# Shaping an antibody Fv against a LysR-type helix-turn-helix protein

The starting design is an antibody Fv with no reliably defined position on its target, an HTH lysR-type domain-containing protein from Clostridium. All structures and binding outcomes described here are computed, and none comes from an experiment.

Target sequence, possibly a single domain of the protein: MTLQQLKYVIEVAERGSMSVAAKSLFIAQPSLSNAIKELEKEIKINIFIRSNKGIRISSEGREFLGYAKQVIKQVLKIWYKPRI

Starting design: VH: EVQLVESGGGLVQPGGSLRLSCAASGFSVLDPYMHWVRQAPGKGLEWVASINIDDGDTSYADSVKGRFTISADTSKNTAYLQMNSLRAEDTAVYYCARDRLHIDGSGLSPIMDYWGQGTLVTVSS VL: DIQMTQSPSSLSASVGDRVTITCRASQSIYSYLAWYQQKPGSAPSLLIYSASTLQSGVPSRFSGSRSGTDFTLTISSLQPEDFATYYCQQYYNPYGPTFGQGTKVEIK

The two are predicted to dock like this:
């Protein structure tokens, strides 16, 4: 599991579309889809569920996303937070 | 799609004040950092100030500390630069810039990847 | 503050030339260095981050390298659209990223 995969999953969830997220991330949609699929396989959770109206987030996916956002925000806080 | 639009530049006398605005849209929840970078005519880029829009943490270049204040209004997705006690050396094009969080095999990199078009501030008698 | 010393300040080159621009940091910044291109009347655009990683959509003729505190931007075969000013920027310091003074690449 990588920070890049966590960012990808968060971006897809935020945009609600694989193609919009791929454009926002400056990557090909097949690359984005494959990275998320590898993460889902590793953690044994289907984070996203395809539907007629786009991507839906599973209940397990919502829980995972909550932790994923916290991980990224804490790492970024350490990185950018000014020291006094 | 991220968009940044600066406004509020103009002509001001030394010792005067001016407030710049940066309207932003298309932010990722992971990219809360906003910056002001200035460029004097015919000169290079100079970082001025930064804010974390989520928690309000700020930092300033020594050249503007005590005179400039960066702030944000999250309800409007807008950052501001309040410039007081302006000097001739503050004459520049002021850009707002925003980090994009790059995460790849080389690690985590918060980089100024989004730039506005700039707004000109002229400080002259 | 971390000082970024960029050289040369300007250079003249022809289409097809190999161009090398250097930047030295006043202390170790590891690989936390970005390169930007700026054309007249436009905002800077990102070329390279992490010293050597190309931004998406940047042509492969651009490359970056690091040796200690010395950083190099190379354009392997200069194209007409590459005549611009180039800046290095460190982002190692969380209190504020500083820029080199720039290198203007002009047509000969």
């Amino acid at each position: 599991m990588t920070l890049q995969q966590l960012k990808y999953v968060i971006e897809v969830a935020e945009r609600g579309s694989m193609s919009v997220a791929a454009k926002s991330l400056f990557i090909a949609q097949p690359s984005l889809s494959n990275a998320i699929k590898e993460l889902e396989k590793e953690i044994k959770i289907n984070i996203f569920i395809r539907s007629n109206k786009g991507i839906r987030i599973s209940s397990e996916g919502r829980e995972f996303l909550g932790y994923a956002k916290q991980v990224i925000k804490q790492v970024l806080k350490i990185w950018y937070k000014p020291r006094i | 799609e991220v968009q940044l639009v600066e406004s509020g530049g103009g002509l001001v006398q030394p010792g005067g004040s001016l407030r710049l605005s940066c309207a932003a849209s298309g932010f990722s929840v992971l990219d809360p950092y906003m910056h002001w970078v200035r460029q004097a005519p015919g000169k290079g880029l100079e970082w001025v100030a930064s804010i974390n829009i989520d928690d309000g943490d700020t930092s300033y270049a020594d050249s503007v500390k005590g005179r400039f204040t960066i702030s944000a209004d999250t309800s409007k997705n807008t950052a501001y630069l309040q410039m007081n006690s302006l000097r001739a050396e503050d004459t520049a094009v002021y850009y707002c810039a925003r980090d994009r969080l790059h995460i790849d095999g080389s690690g985590l990199s918060p980089i100024m990847d989004y730039w506005g078009q700039g707004t000109l501030v002229t400080v002259s008698s | 503050d971390i000082q970024m010393t960029q050289s040369p300040s300007s250079l003249s080159a022809s289409v097809g030339d190999r161009v090398t621009i250097t930047c030295r940091a006043s202390q170790s910044i590891y690989s936390y260095l970005a390169w930007y291109q700026q054309k007249p009347g436009s905002a800077p655009s990102l070329l390279i981050y992490s010293a050597s990683t190309l931004q998406s959509g940047v042509p492969s003729r651009f490359s970056g390298s690091r040796s200690g505190t010395d950083f190099t931007l190379t354009i392997s075969s200069l194209q007409p659209e590459d005549f611009a000013t180039y800046y290095c920027q460190q982002y190692y310091n969380p209190y504020g990223p500083t820029f080199g003074q720039g290198t203007k690449v002009e047509i000969k």

The prefixes H: and L: mark the binder's heavy and light chains, and target residues have no prefix. Numbering runs sequentially along each chain rather than following an antibody scheme.

## H:G26→E

The first candidate gives a CDR-H1 glycine an acidic side chain. The replacement is predicted to be about neutral and is not kept. H:E26 forms a salt bridge with R15, but this pairing is apparently not enough to improve the design.

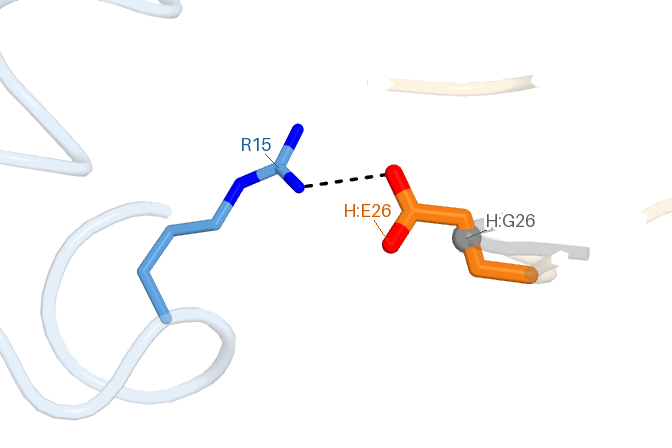
H:G26→E beside R15, with the old binder laid onto the new pose, the old residue in gray, the new in orange and the target in blue. Dashes in these pictures mark polar contacts in a single prediction; the text follows the consensus of the predictions, so the two can differ.

## H:L101→R

In CDR-H3, a hydrophobic leucine gives way to a charged arginine. Predicted binding is weaker. The Fv still has no settled position, so no contacts explain the decline.

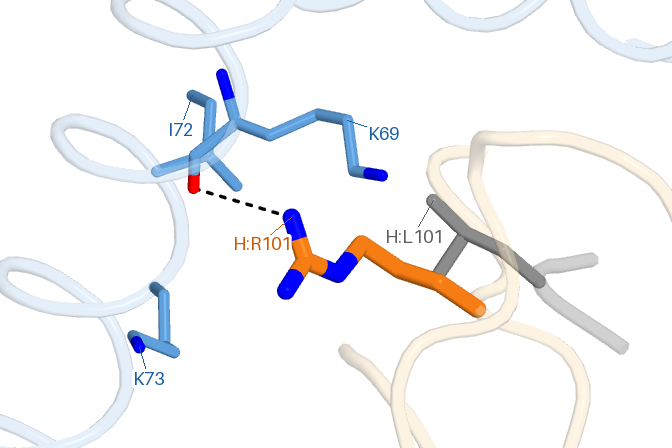
H:L101→R with K69, I72 and K73, the old binder superimposed on the new pose.

## H:P32→I + H:I103→S

This candidate exchanges a rigid CDR-H1 proline for isoleucine and makes a CDR-H3 isoleucine small and polar. The predicted effect is negative. The placement remains uncertain, and neither replacement can be singled out.

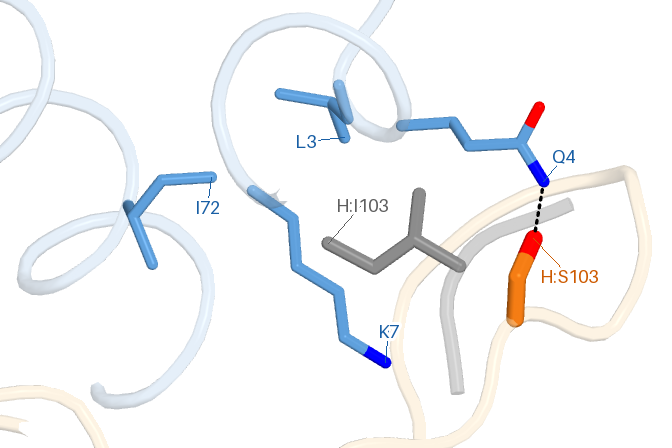
H:I103→S with L3, Q4, K7 and I72.

## H:V29→N + H:L108→M

A CDR-H1 valine becomes a polar asparagine, and a CDR-H3 leucine becomes a more flexible methionine. The pair is predicted to boost binding and gives the best design so far.

The Fv now takes a defined position, in which H:N29 makes a backbone hydrogen bond to K73 and H:M108 rests against the helical residues V75 and L76. An unbranched side chain may adapt well to this nonpolar patch, though either replacement could account for the gain.

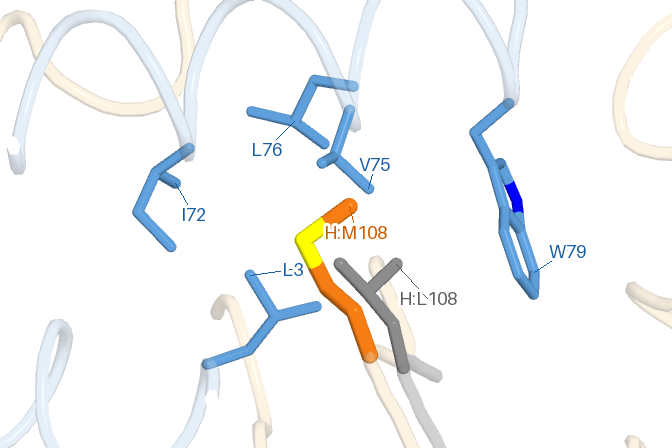
H:L108→M with L3, I72, V75, L76 and W79.

## H:L30→E

H:L30 in CDR-H1 lies against I10, K69 and I72. Replacing it with glutamate is predicted to diminish binding, and the pose becomes uncertain. Despite the nearby lysine, this site probably prefers a hydrocarbon that can cover the isoleucines.

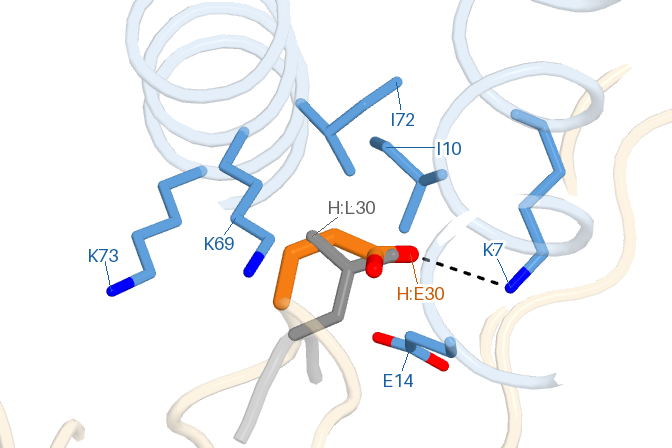
H:L30→E with K7, I10, E14, K69, I72 and K73.

## H:M108→A + L:Y95→E

The methionine on V75 and L76 is cut back to alanine, while a CDR-L3 tyrosine that leans on R83 becomes glutamate. The combination is predicted to be severely damaging. No dependable pose remains. Lost nonpolar packing is a plausible cause, but it cannot be assigned to one position.

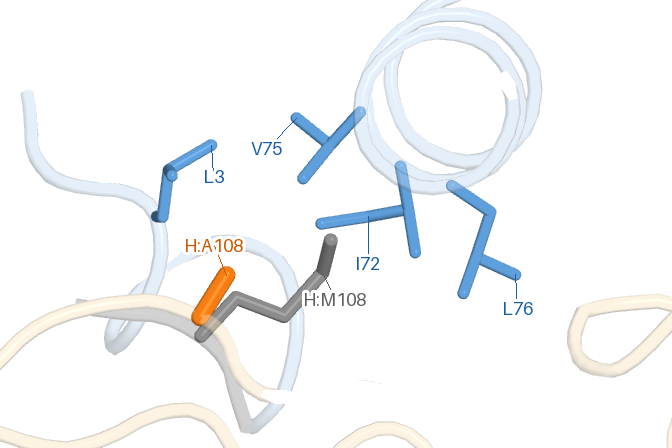
H:M108→A with L3, I72, V75 and L76.

## H:S109→I

H:S109 in CDR-H3 has no lasting contact with the target. Isoleucine here is predicted to be beneficial and is carried forward. The new side chain packs against W79, probably supplying a nonpolar surface for the indole ring that serine lacks.

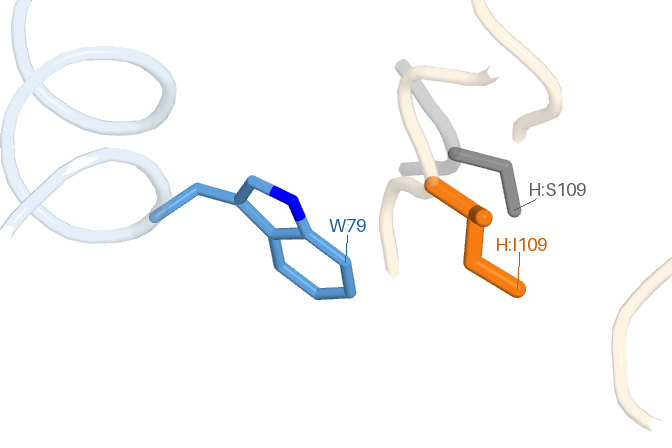
H:S109→I beside W79.

## H:P110→F

The adjacent CDR-H3 proline, which touches L76, W79 and Y80, becomes phenylalanine. Predicted binding is much weaker, and the Fv loses its defined placement. In these surroundings, the loop may be unable to accommodate a larger ring or to do without proline's stiffness.

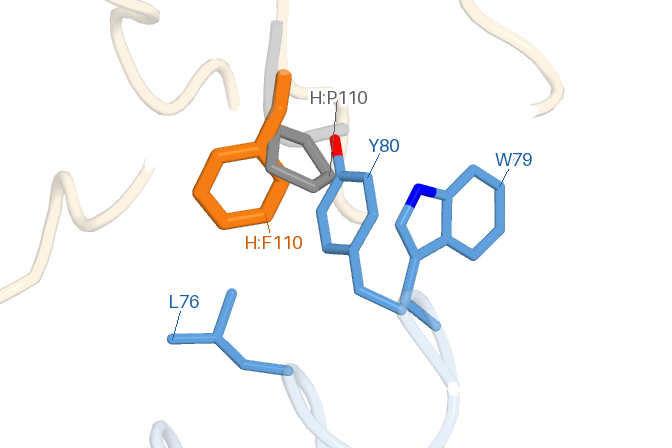
H:P110→F with L76, W79 and Y80.

## H:N29→Y + L:Y95→P

Tyrosine replaces H:N29, which has a backbone hydrogen bond to K73, and proline replaces L:Y95, which now lies against Y80. The predicted effect is negative. H:Y29 only grazes E14, K69 and K73, while L:P95 still meets Y80. The missing hydrogen bond may matter, as may proline's constraint on CDR-L3.

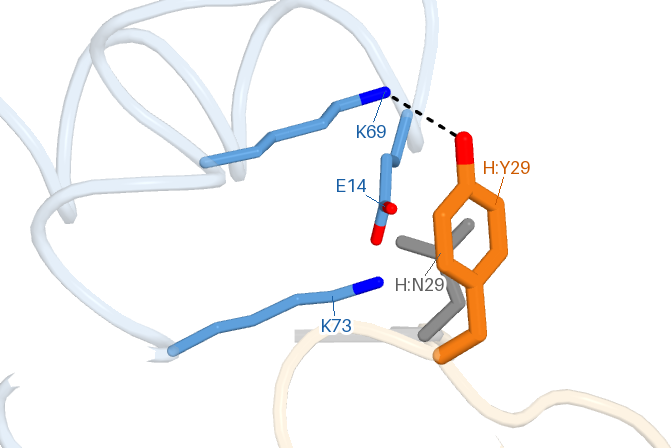
H:N29→Y with E14, K69 and K73.

## H:N29→V + H:P110→F + L:Y91→L

This candidate restores valine at the CDR-H1 position bonded to K73 and again substitutes phenylalanine for the proline on L76, W79 and Y80. It also changes a CDR-L3 tyrosine on W79 to leucine. The set is predicted to be advantageous and becomes the best design so far.

H:V29 packs against K69 and makes a backbone hydrogen bond to E14. H:F110 covers L76 and Y80, with a backbone hydrogen bond to the latter, while L:L91 only brushes Y80. Elsewhere, H:M108 gains packing on W79 and a backbone hydrogen bond to Y80, H:L30 trades K69 for K73, and H:D31 and H:Y33 leave L76 and Y80, respectively.

The effect of phenylalanine evidently depends on its context. The smaller L:L91 may make room for it, although no candidate tests that replacement alone.

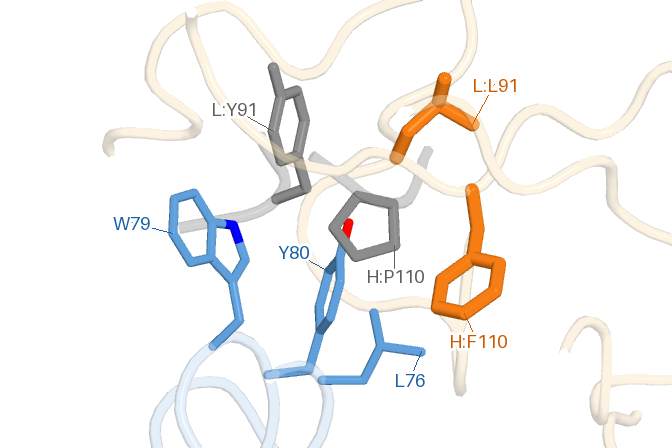
H:P110→F and L:Y91→L with L76, W79 and Y80.

## H:G107→Y + L:Y32→L

H:G107 in CDR-H3 scarcely reaches W79, whereas L:Y32 in CDR-L1 hydrogen bonds to W79 and R83 and packs against Y80 and R83. Changing them to tyrosine and leucine, respectively, is predicted to be strongly deleterious.

H:Y107 does pack against W79, but L:L32 keeps only a glancing contact with R83. The salt bridge from H:D54 to K73 disappears, as does the backbone hydrogen bond from L:Y92 to R83. Losing the ring and hydroxyl of L:Y32 is a likely cost, though added bulk in CDR-H3 could also contribute.

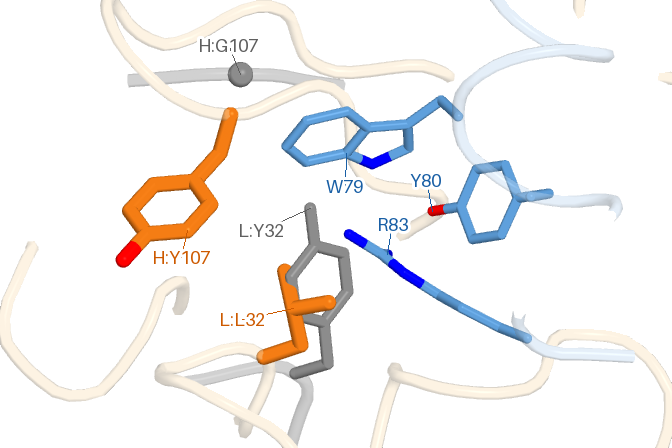
L:Y32→L and H:G107→Y with W79, Y80 and R83.

## H:S28→K + H:D104→N + L:S56→Y

Lysine replaces a CDR-H1 serine hydrogen bonded to E14, asparagine a CDR-H3 aspartate that skims Q4, and tyrosine a CDR-L2 serine on F26. Together they are predicted to diminish binding sharply.

The contacts with Q4 and F26 persist. H:K28 forms a salt bridge with E11 but brings positive charge close to R15, and H:D54 loses its bridge to K73. Repulsion and the lost polar contacts may outweigh the new pairing.

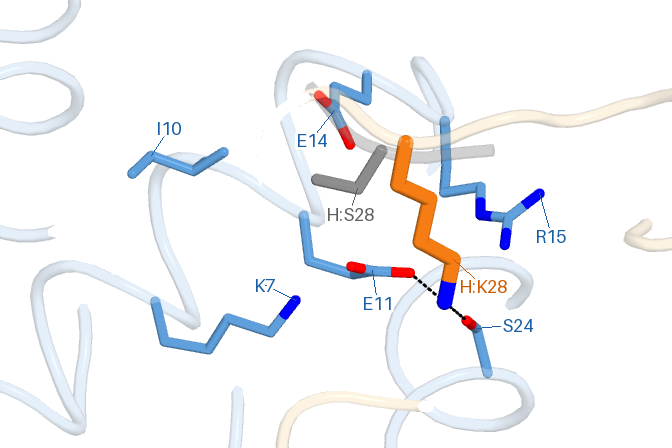
H:S28→K with K7, I10, E11, E14, R15 and S24.

## H:F110→P

The phenylalanine on L76 and Y80 reverts to proline. Predicted binding is far weaker. Proline still touches Y80 but loses L76 and the backbone hydrogen bond to Y80. H:M108 also loses a backbone hydrogen bond to W79, and a new salt bridge from H:D55 to K77 does not compensate. This single replacement shows that the present design depends on phenylalanine, probably for its reach across the patch.

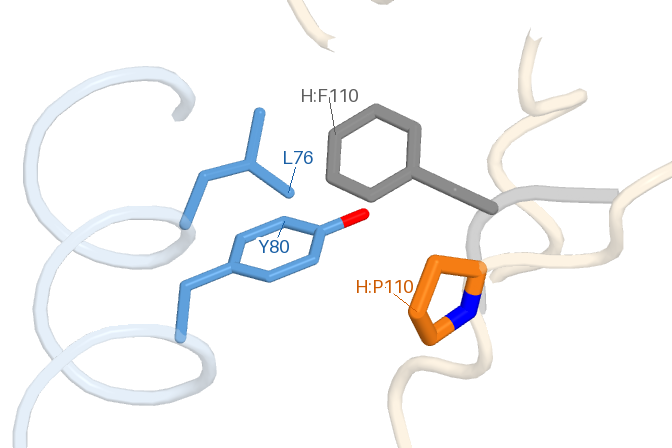
H:F110→P with L76 and Y80.

## L:Y95→S

L:Y95 in CDR-L3, now against the loop residue I84, shrinks to serine. The predicted effect is positive, and the replacement is kept. Serine still touches I84, while H:F110 loses its backbone hydrogen bond to Y80. These contacts do not explain the gain, but they suggest that the tyrosine ring is dispensable here.

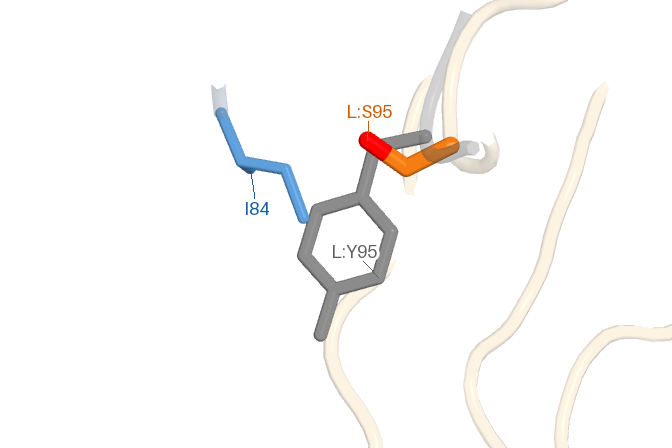
L:Y95→S beside I84.

## H:L101→V + H:G107→N + L:Y92→S

In CDR-H3, the leucine on L76 shortens to valine and the glycine near W79 becomes asparagine. In CDR-L3, serine replaces a tyrosine that holds R83 through packing and a backbone hydrogen bond. The combination is predicted to be highly damaging. The pose is no longer well defined, perhaps through lost packing or lost glycine flexibility.

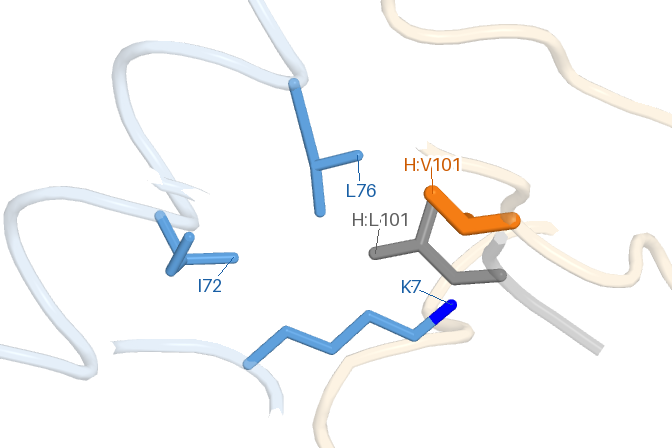
H:L101→V with K7, I72 and L76.

## H:F110→I

A branched aliphatic side chain replaces the ring on L76 and Y80. Predicted binding is weaker. H:I110 touches both residues and regains the backbone hydrogen bond to Y80. H:D54 adds packing on K73 and H:M108 on I72, while L:Q55 leaves F26. The contacts give no clear explanation, although a flat ring may fit this surface more closely.

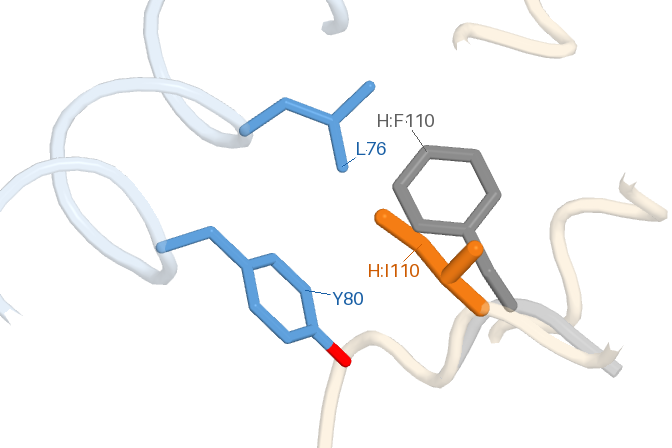
H:F110→I with L76 and Y80.

## H:G26→Q + H:F110→I

The same isoleucine replacement is paired with glutamine at H:G26, which has a backbone hydrogen bond to R15. The predicted effect is strongly negative.

H:Q26 hydrogen bonds to R15, but the Fv shifts, and H:I110 meets W79 and Y80 without L76. H:V29 gains K73, H:P32 gains L76, and H:L30 moves from K73 to K7. Hydrogen bonds from H:M108 to Y80 and from L:Y32 to W79 are lost. Since isoleucine alone costs less, glutamine probably adds to the disruption.

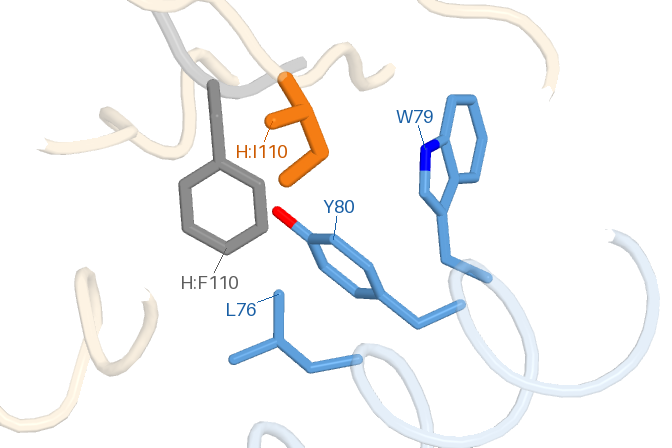
H:F110→I with L76, W79 and Y80.

## The final design and what the target favors

The best design overall carries H:L108→M + H:S109→I + H:P110→F + L:Y91→L + L:Y95→S. Its predicted binding is far stronger than that of the starting design, and its interface is modelled with confidence.

Final design: VH: EVQLVESGGGLVQPGGSLRLSCAASGFSVLDPYMHWVRQAPGKGLEWVASINIDDGDTSYADSVKGRFTISADTSKNTAYLQMNSLRAEDTAVYYCARDRLHIDGSGMIFIMDYWGQGTLVTVSS VL: DIQMTQSPSSLSASVGDRVTITCRASQSIYSYLAWYQQKPGSAPSLLIYSASTLQSGVPSRFSGSRSGTDFTLTISSLQPEDFATYYCQQLYNPSGPTFGQGTKVEIK

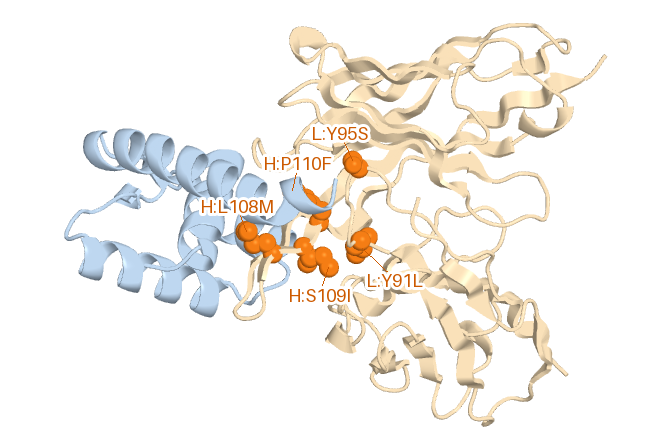
The final complex, with the target in pale blue, the binder in pale orange and the side chains that differ from the start as orange spheres.

The predictions favor a hydrophobic CDR-H3 laid across the target's helices. H:L101 meets L76, H:I103 lies along L3, Q4 and K7, and the flexible H:M108 reaches L3, V75, L76 and W79. H:I109 is preferred to serine, although its contact with W79 is not evident in the final interface. On L76 and Y80, the aromatic H:F110 is preferred to proline or isoleucine, but its advantage is seen only alongside H:V29 and L:L91.

Around this center, the favored contacts mix packing with hydrogen bonds. CDR-H1 keeps the nonpolar H:L30 on I10, I72 and K73, while the compact H:G26, H:S28 and H:V29 bond to R15 or E14. The acidic H:D54 pairs with K73, and H:R100, L:Q55 and L:S56 gather at F26. The tyrosines L:Y32 and L:Y92 engage the helical stretch from W79 to R83, L:P94 rests on Y80, and L:N93 and the small L:S95 meet I84.

The predictions disfavor glutamate in place of H:L30 and arginine in place of H:L101. They also disfavor combinations that trim H:M108, remove L:Y32 or L:Y92, or put a lysine beside R15. New salt bridges bring no predicted gain in these candidates, so nonpolar fit deserves attention first, with each replacement judged in the context of its neighbors.